Biochemist: A tryptophan, with its broad indole ring, stands out on one helix of this site. The target is an EthD domain-containing protein from Pleosporales, possibly just one domain of it, and the binder is a nanobody, numbered sequentially along its chain.

Target sequence: MTTTPAKPGVIVTVLYKRTPNLHFNLSYYLSHHFPLAKKLWEPHGMTDGYMVVPKPDSEFAYTVTMHWKDIQAWEEATGDQEEMAELTGDVKNFTNEMPVFVVGNVVS

Starting nanobody: DVQLQASGGGSVQAGGSLRLSCVASQNLNNFLILGWYRQVPGSQRERVALIFVTVITYAGSVEGRFTISRDNAKNSIYLQMNNLKPEDSAVYYCRADGLGKYWGQGTQVTVSS

Structure prediction before any mutation:
Amino acid sequence: MTTTPAKPGVIVTVLYKRTPNLHFNLSYYLSHHFPLAKKLWEPHGMTDGYMVVPKPDSEFAYTVTMHWKDIQAWEEATGDQEEMAELTGDVKNFTNEMPVFVVGNVVS
Amino acid sequence: DVQLQASGGGSVQAGGSLRLSCVASQNLNNFLILGWYRQVPGSQRERVALIFVTVITYAGSVEGRFTISRDNAKNSIYLQMNNLKPEDSAVYYCRADGLGKYWGQGTQVTVSS
Repeated sequence: MTTTPAKPGVIVTVLYKRTPNLHFNLSYYLSHHFPLAKKLWEPHGMTDGYMVVPKPDSEFAYTVTMHWKDIQAWEEATGDQEEMAELTGDVKNFTNEMPVFVVGNVVS
Repeated sequence: DVQLQASGGGSVQAGGSLRLSCVASQNLNNFLILGWYRQVPGSQRERVALIFVTVITYAGSVEGRFTISRDNAKNSIYLQMNNLKPEDSAVYYCRADGLGKYWGQGTQVTVSS
């Protein structure tokens, strides 16, 4: 018997622009920030997360793709003040650039 | 360096409305959290309304009466306060969090019976 993961209702893409002054501690991100995000967000309905290193000529140095059950799950997770303070407060520990978020409904 | 300038406070009778404004010295997209807190003497600041990316949250005591919004072209966030009650009287502070945490100077709101 095989199970297929449910199709996400929402995908959230986090984008870190490639800039000349970018500092990004990938080791810290993978060992601390990403596990923290999974711990805090999976109970609210984040179903998958992928840290991606684009090719060197991309305008983005790093991207993160997160699958969410639906928009309500995303809103519940990001509406938790204490968890969001912990997550956003950790950004300075791995990068000097604020990310851009793209939140979208899955249509296909 | 981030500067936040809050304004729009004042005195109003219960049931009235006020609109608070906060102008940031930087593009609002430089911040992940934008919002408003309030404080009465002798108490800690309490959350009133926050914006994280696309998500807005309110304290239960103001939900349905207060609306937070932003205008990126003016680097401004607003708090529309309707149906004001005496318990809404406080100093209101705007907040912006990016790589650092920043607060405005606060603006007094006084609601009389």

How does the nanobody sit against that tryptophan?

Structural biologist: Every structure and effect here is a prediction, with no binding measurement behind it. The tryptophan is the target's Trp74, and the nanobody's Phe52 lies against it and the target's Thr78, Met84, Thr88 and Phe101. Nearby, the nanobody's Leu32 and Leu99 meet target Met98.

Biochemist: Each trial mutates the nanobody and is compared with the incumbent, the best design so far. What does Leu50 to Thr do in CDR2?

Structural biologist: It is predicted to be beneficial, and becomes the incumbent. Leu50 rests against target Gln81, whereas threonine makes no steady contact, and binder Val55 lets go of target Thr78. Lost contacts don't explain a gain, though a smaller, polar residue may suit the glutamine's surroundings.

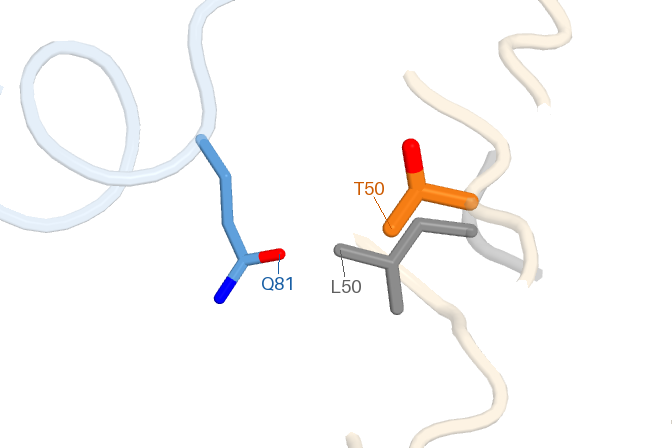
Leu50 to Thr beside Gln81, with the old side chain gray, the new one orange and the target's residues blue. In every panel, a dashed line is a polar contact in that particular model; the text goes by what most predictions agree on, which may be fewer bonds.

Biochemist: And Asn29 to Ser in CDR1, Thr50 back to Leu, and Lys101 to Pro in CDR3?

Structural biologist: The prediction is strongly deleterious, with no reliable binding pose. Of the three, only Lys101 even grazes the target, at Ala85. Proline may distort CDR3, but the mutations can't be separated.

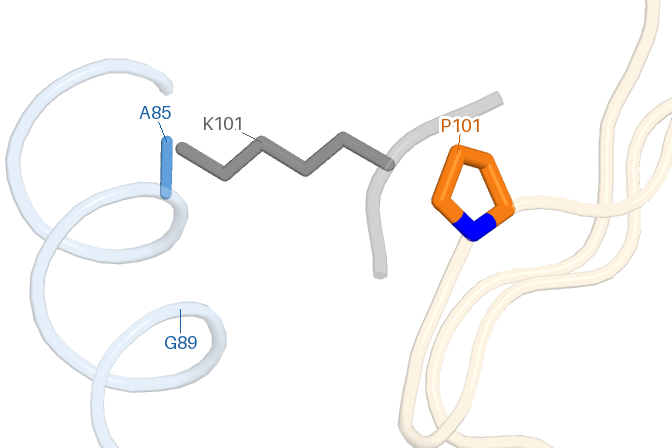
Lys101 to Pro near target Ala85 and Gly89.

Biochemist: What about Ile33 to Lys, Phe52 to Met, Val53 to Thr and Gly98 to Asn, spanning all three CDRs?

Structural biologist: They are predicted to be strongly deleterious, and the placement becomes uncertain. In the incumbent, Ile33, Phe52 and Val53 cover a largely nonpolar patch including target Met84 and Phe101. Adding charge and polarity there while removing a ring plausibly spoils the fit.

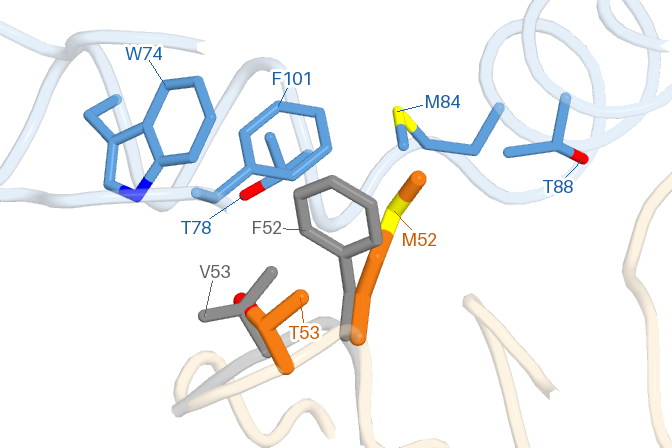
Phe52 to Met and Val53 to Thr, overlaid on the incumbent's pose near target Trp74, Met84 and Phe101.

Biochemist: How about Val55 to Thr in CDR2, with Arg95 to Leu in CDR3?

Structural biologist: This pair is predicted to be strongly beneficial and is carried forward. Val55 lies against target Trp74 and Glu75. Threonine, similar in shape but bearing a hydroxyl, keeps Glu75 and both packs against and hydrogen-bonds to target Thr78. Binder Thr54 also gains a hydrogen bond to Trp74 and contact with target Val103. Neither residue at 95 makes steady contact, so Thr55 is the likelier cause.

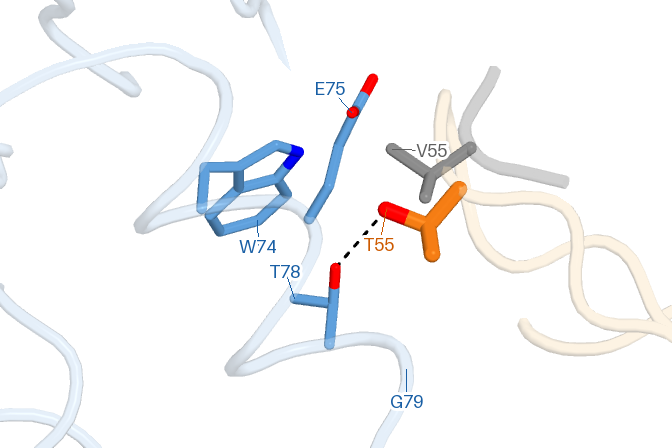
Val55 to Thr among target Trp74, Glu75 and Thr78.

Biochemist: Within CDR2, what of Thr50 to Leu, Thr55 to Ser and Thr57 to Ser?

Structural biologist: Together they come out as strongly deleterious in the prediction. Leu50 regains target Gln81, Ser57 settles against Gly79, and Ser55 keeps the Thr78 hydrogen bond but loses Glu75. Threonine's methyl group may matter, although the returning leucine could also contribute.

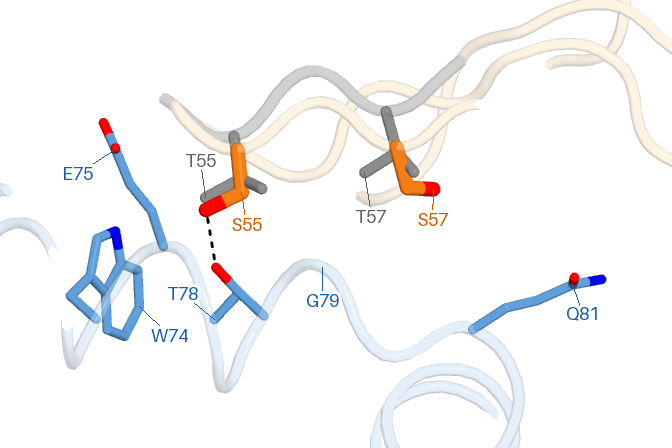
Thr55 to Ser and Thr57 to Ser near target Glu75, Thr78, Gly79 and Gln81.

Biochemist: Suppose Asn30 goes to Val in CDR1, and Phe52 to Leu.

Structural biologist: A strongly deleterious effect is predicted. Position 30 only brushes target Met98 either way. Leu52 keeps target Thr78 and Met84 but loses Trp74, Thr88 and Phe101, and despite new contacts elsewhere, binder Leu32 and Ile33 lose some too. Leucine probably fills this space less well than a flat ring.

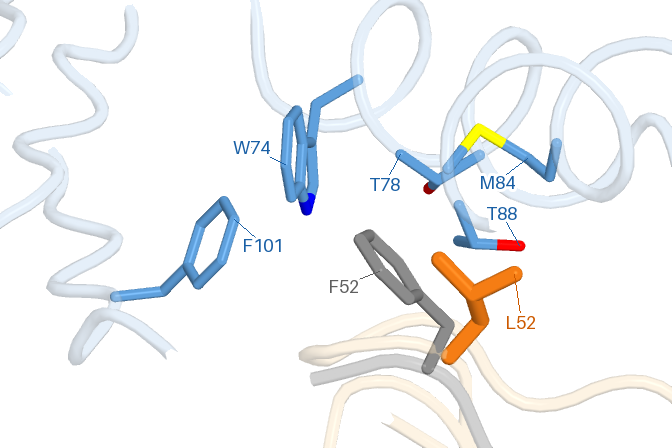
Phe52 to Leu among target Trp74, Thr78, Met84, Thr88 and Phe101.

Biochemist: What happens with Asn29 to Ser, Thr55 to Ile and Leu95 to Arg?

Structural biologist: That set is predicted to be strongly deleterious, leaving no dependable pose. Only Thr55 has steady target contacts in the incumbent. Isoleucine is bulkier and cannot hydrogen-bond to target Thr78 through its side chain, making it the main suspect.

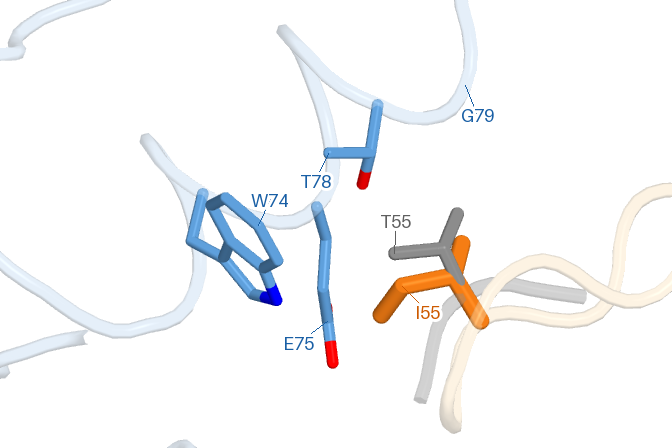
Thr55 to Ile near target Glu75 and Thr78.

Biochemist: And Ile33 to Leu, Phe52 to Leu, Val53 to Trp and Thr54 to Lys?

Structural biologist: Strongly deleterious, the prediction says, with no trustworthy placement. The original residues engage target Trp74, Thr88, Phe101 and Val103, among others. Tryptophan and lysine may crowd that surface just as the ring at 52 disappears.

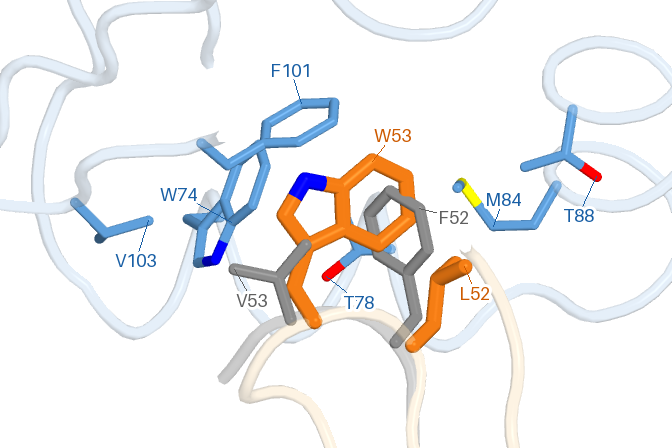
Phe52 to Leu and Val53 to Trp, overlaid on the incumbent's pose near target Trp74, Phe101 and Val103.

Biochemist: Take Asn30 to Phe and Leu32 to Trp in CDR1, with Phe52 to Leu.

Structural biologist: The combination is predicted to be deleterious. Phe30 merely skims target Met98. Trp32 keeps target Thr88, Met98 and Pro99, exchanging Phe101 for Val91, while Leu52 holds only Met84. That thinner packing at 52 could outweigh anything the tryptophan offers.

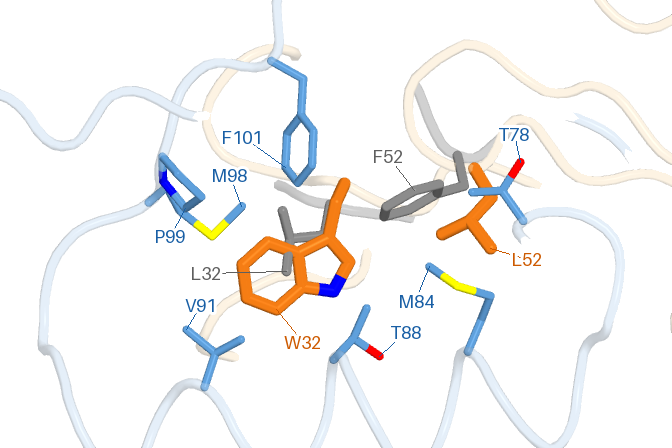
Leu32 to Trp and Phe52 to Leu near target Met84, Thr88, Val91 and Met98.

Biochemist: What about Thr50 to Leu, Phe52 to Tyr, Thr54 to Pro and Thr57 to Ser?

Structural biologist: They are predicted to be strongly deleterious, and no convincing pose emerges. Tyrosine brings a hydroxyl to Phe52's mostly nonpolar surroundings, and proline could reshape CDR2 where Thr54 hydrogen-bonds to target Trp74. No single cause is isolated.

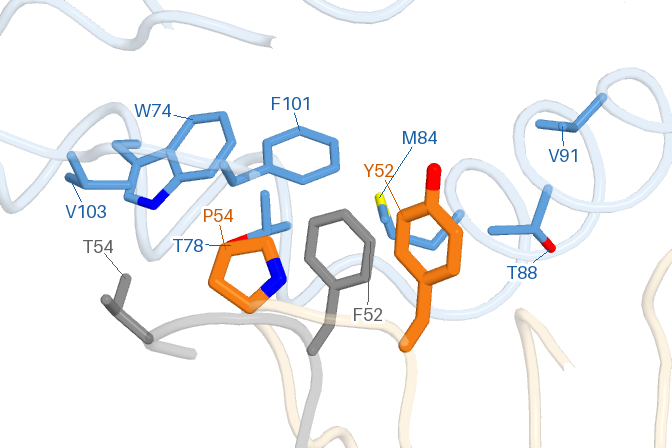
Phe52 to Tyr and Thr54 to Pro near target Trp74, Met84, Phe101 and Val103.

Biochemist: And Asn29 to Ser and Leu32 to Trp, with Asp97 to Glu in CDR3?

Structural biologist: These are predicted to be beneficial, giving a new incumbent. Trp32 again trades target Phe101 for Val91, this time with Phe52 present, and its broad ring plausibly suits the nonpolar surface around Met98 and Pro99. Ser29 stays clear, while Glu97 grazes target Thr88. Binder Thr57 gains packing on Gly79 and a hydrogen bond to Gln81, and Leu99 swaps target Lys92 for Glu97. The credit remains shared.

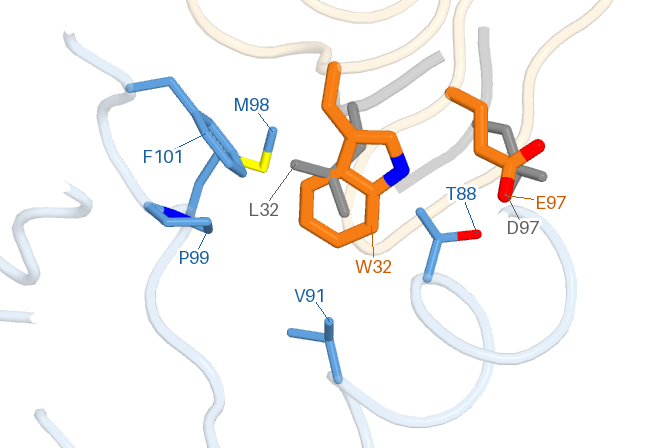
Leu32 to Trp and Asp97 to Glu near target Thr88, Val91, Met98 and Pro99.

Biochemist: What does Leu95 to Arg do alone?

Structural biologist: It is predicted to be neutral, so the incumbent stays. Neither side chain makes steady target contact. This supports Thr55 as the source of the gain that accompanied Leu95, although the background has since changed.

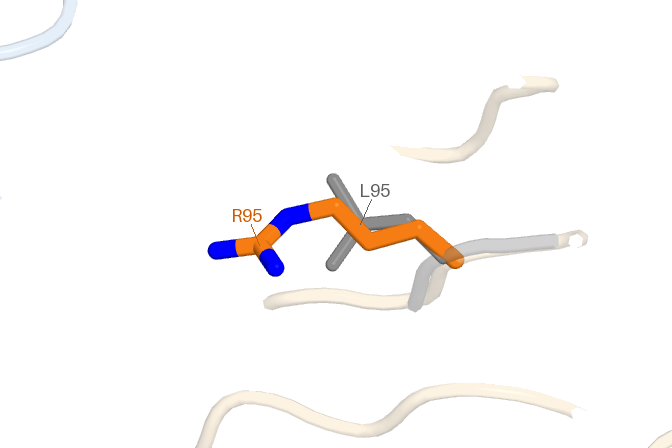
Leu95 to Arg, with no target residue close enough to be drawn.

Biochemist: Now Ile33 to Ser and Leu34 to Val in CDR1, with Leu95 to Arg and Lys101 to Glu in CDR3?

Structural biologist: The predicted effect is beneficial, and all four enter the incumbent. Ile33's faint contact with target Thr88 disappears, none of the new residues steadily touches the target, and Phe52 loses Trp74. The contacts don't account for this improvement.

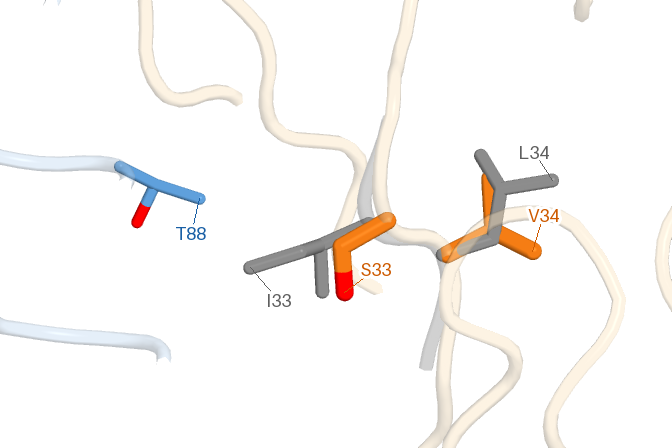
Ile33 to Ser and Leu34 to Val near target Thr88.

Biochemist: What of Thr57 to Gly, with Leu99 to Phe in CDR3?

Structural biologist: The pair is predicted to be strongly deleterious. Gly57 gives up both target Gly79 and the Gln81 hydrogen bond, and may loosen CDR2. Phe99 keeps leucine's contacts with target Val91 and Asn96 through Met98, adding Lys92. The loss at 57 looks more responsible, though the ring could fit awkwardly.

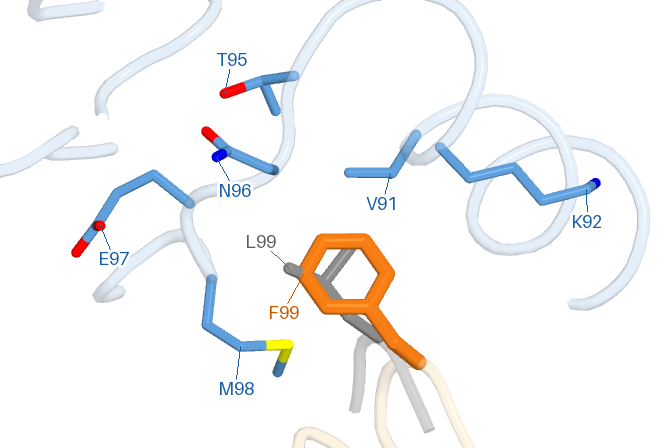
Leu99 to Phe beside target Val91, Lys92, Asn96, Glu97 and Met98.

Biochemist: And Asn30 to Val and Phe31 to Leu in CDR1, plus Thr50 to Asn?

Structural biologist: Here the prediction is deleterious. Positions 30 and 31 still only brush target Met98, and Asn50 loses threonine's light touch on Gln81. Phe52 regains Trp74, but Thr57's hydrogen bond to Gln81 goes, which may be the cost.

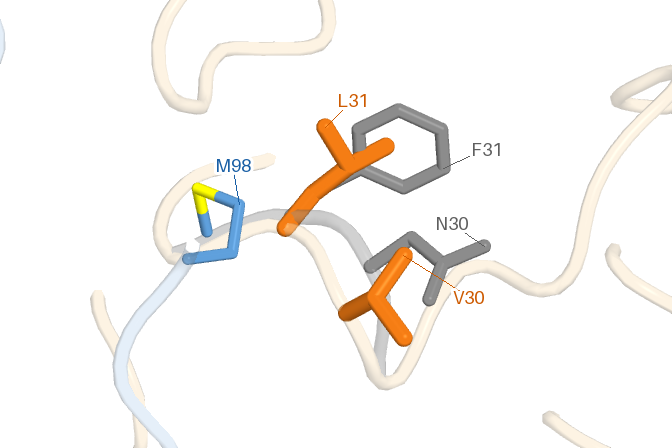
Asn30 to Val and Phe31 to Leu near target Met98.

Biochemist: How do Trp32 to Thr, Phe52 to Met, Thr54 to Ile and Leu99 to Met fare?

Structural biologist: They are predicted to be strongly deleterious, with no credible pose. Both rings flanking target Thr88 go, along with the hydroxyl near Trp74 and the branched side chain against Met98. Probably too much of the interface changes at once.

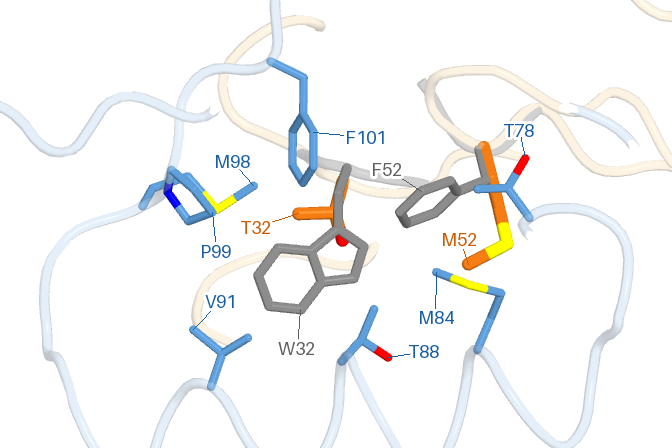
Trp32 to Thr and Phe52 to Met, overlaid on the incumbent's pose near target Met84, Thr88 and Met98.

Biochemist: What about Trp32 to Leu, Val34 to Leu, Thr50 to Leu and Thr55 to Ile?

Structural biologist: The set is predicted to be strongly deleterious, and the placement is again unreliable. All three leucines occur in the starting design, which has a pose, so suspicion falls on Ile55, lacking a hydroxyl for target Thr78.

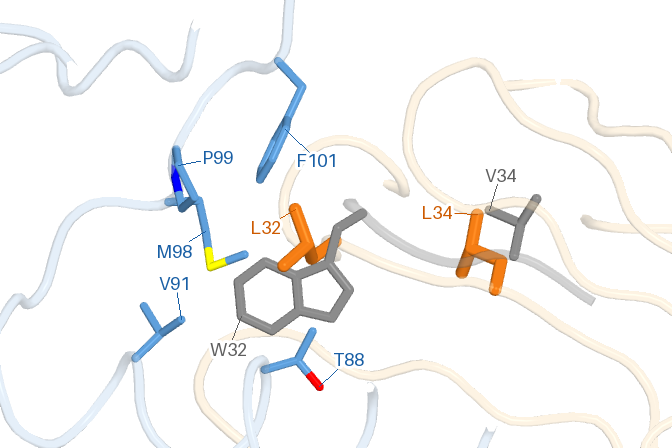
Trp32 to Leu and Val34 to Leu near target Thr88, Val91 and Met98.

Biochemist: And Trp32 to Phe, Thr54 to Asn, Thr55 to Ser and Thr57 to Ser?

Structural biologist: The predicted outcome is strongly deleterious. Phe32 keeps tryptophan's contacts and adds target Phe101, and binder Glu97 hydrogen-bonds to Thr88. Asn54 and Ser55 retain their hydrogen bonds but lose packing on target Val103 and Thr78, respectively, while Ser57 scarcely reaches Gly79 or Gln81. Hydrogen bonds apparently need threonine's packing alongside them.

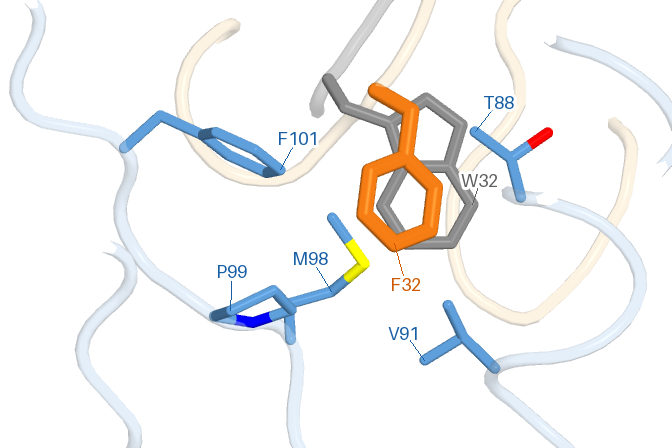
Trp32 to Phe among target Thr88, Val91, Met98, Pro99 and Phe101.

Biochemist: Which design comes out best overall?

Structural biologist: The incumbent carrying Ser29, Trp32, Ser33, Val34, Thr50, Thr55, Glu97 and Glu101, with Arg95 restored. It is predicted to be far better than the start, and its modelled interface is confident.

Final nanobody: DVQLQASGGGSVQAGGSLRLSCVASQNLSNFWSVGWYRQVPGSQRERVATIFVTTITYAGSVEGRFTISRDNAKNSIYLQMNNLKPEDSAVYYCRAEGLGEYWGQGTQVTVSS

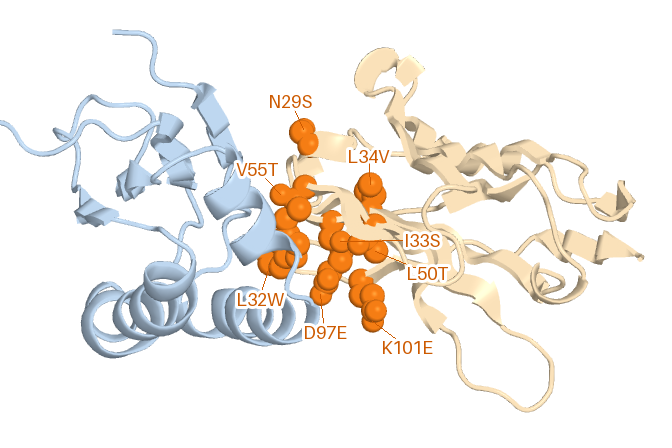
The whole final complex, with the target pale blue, the binder pale orange and side chains that differ from the start as orange spheres.

Biochemist: So what does this target want from a binder?

Structural biologist: The predictions favor a nonpolar core bordered by small polar residues. Binder Phe52 covers target Thr78, Met84 and Thr88, with Val53 against Trp74 and Phe101. Trp32 spans target Thr88, Val91, Met98 and Pro99, and Leu99 adjoins it, reaching Asn96 through Met98.

At the border they favor threonines, which can both pack and hydrogen-bond: binder Thr54 at target Trp74 and Val103, Thr55 at Glu75 and Thr78, and Thr57 at Gly79 and Gln81. Framework Arg47 also rests against Gln81. Threonine is preferred to leucine at 50, while 95 accepts arginine or leucine.

They disfavor replacing Phe52, putting isoleucine or serine at 55, shrinking Thr57, and introducing proline at 54 or 101. Those warnings all come from combined mutations, so each is an inference about what to avoid.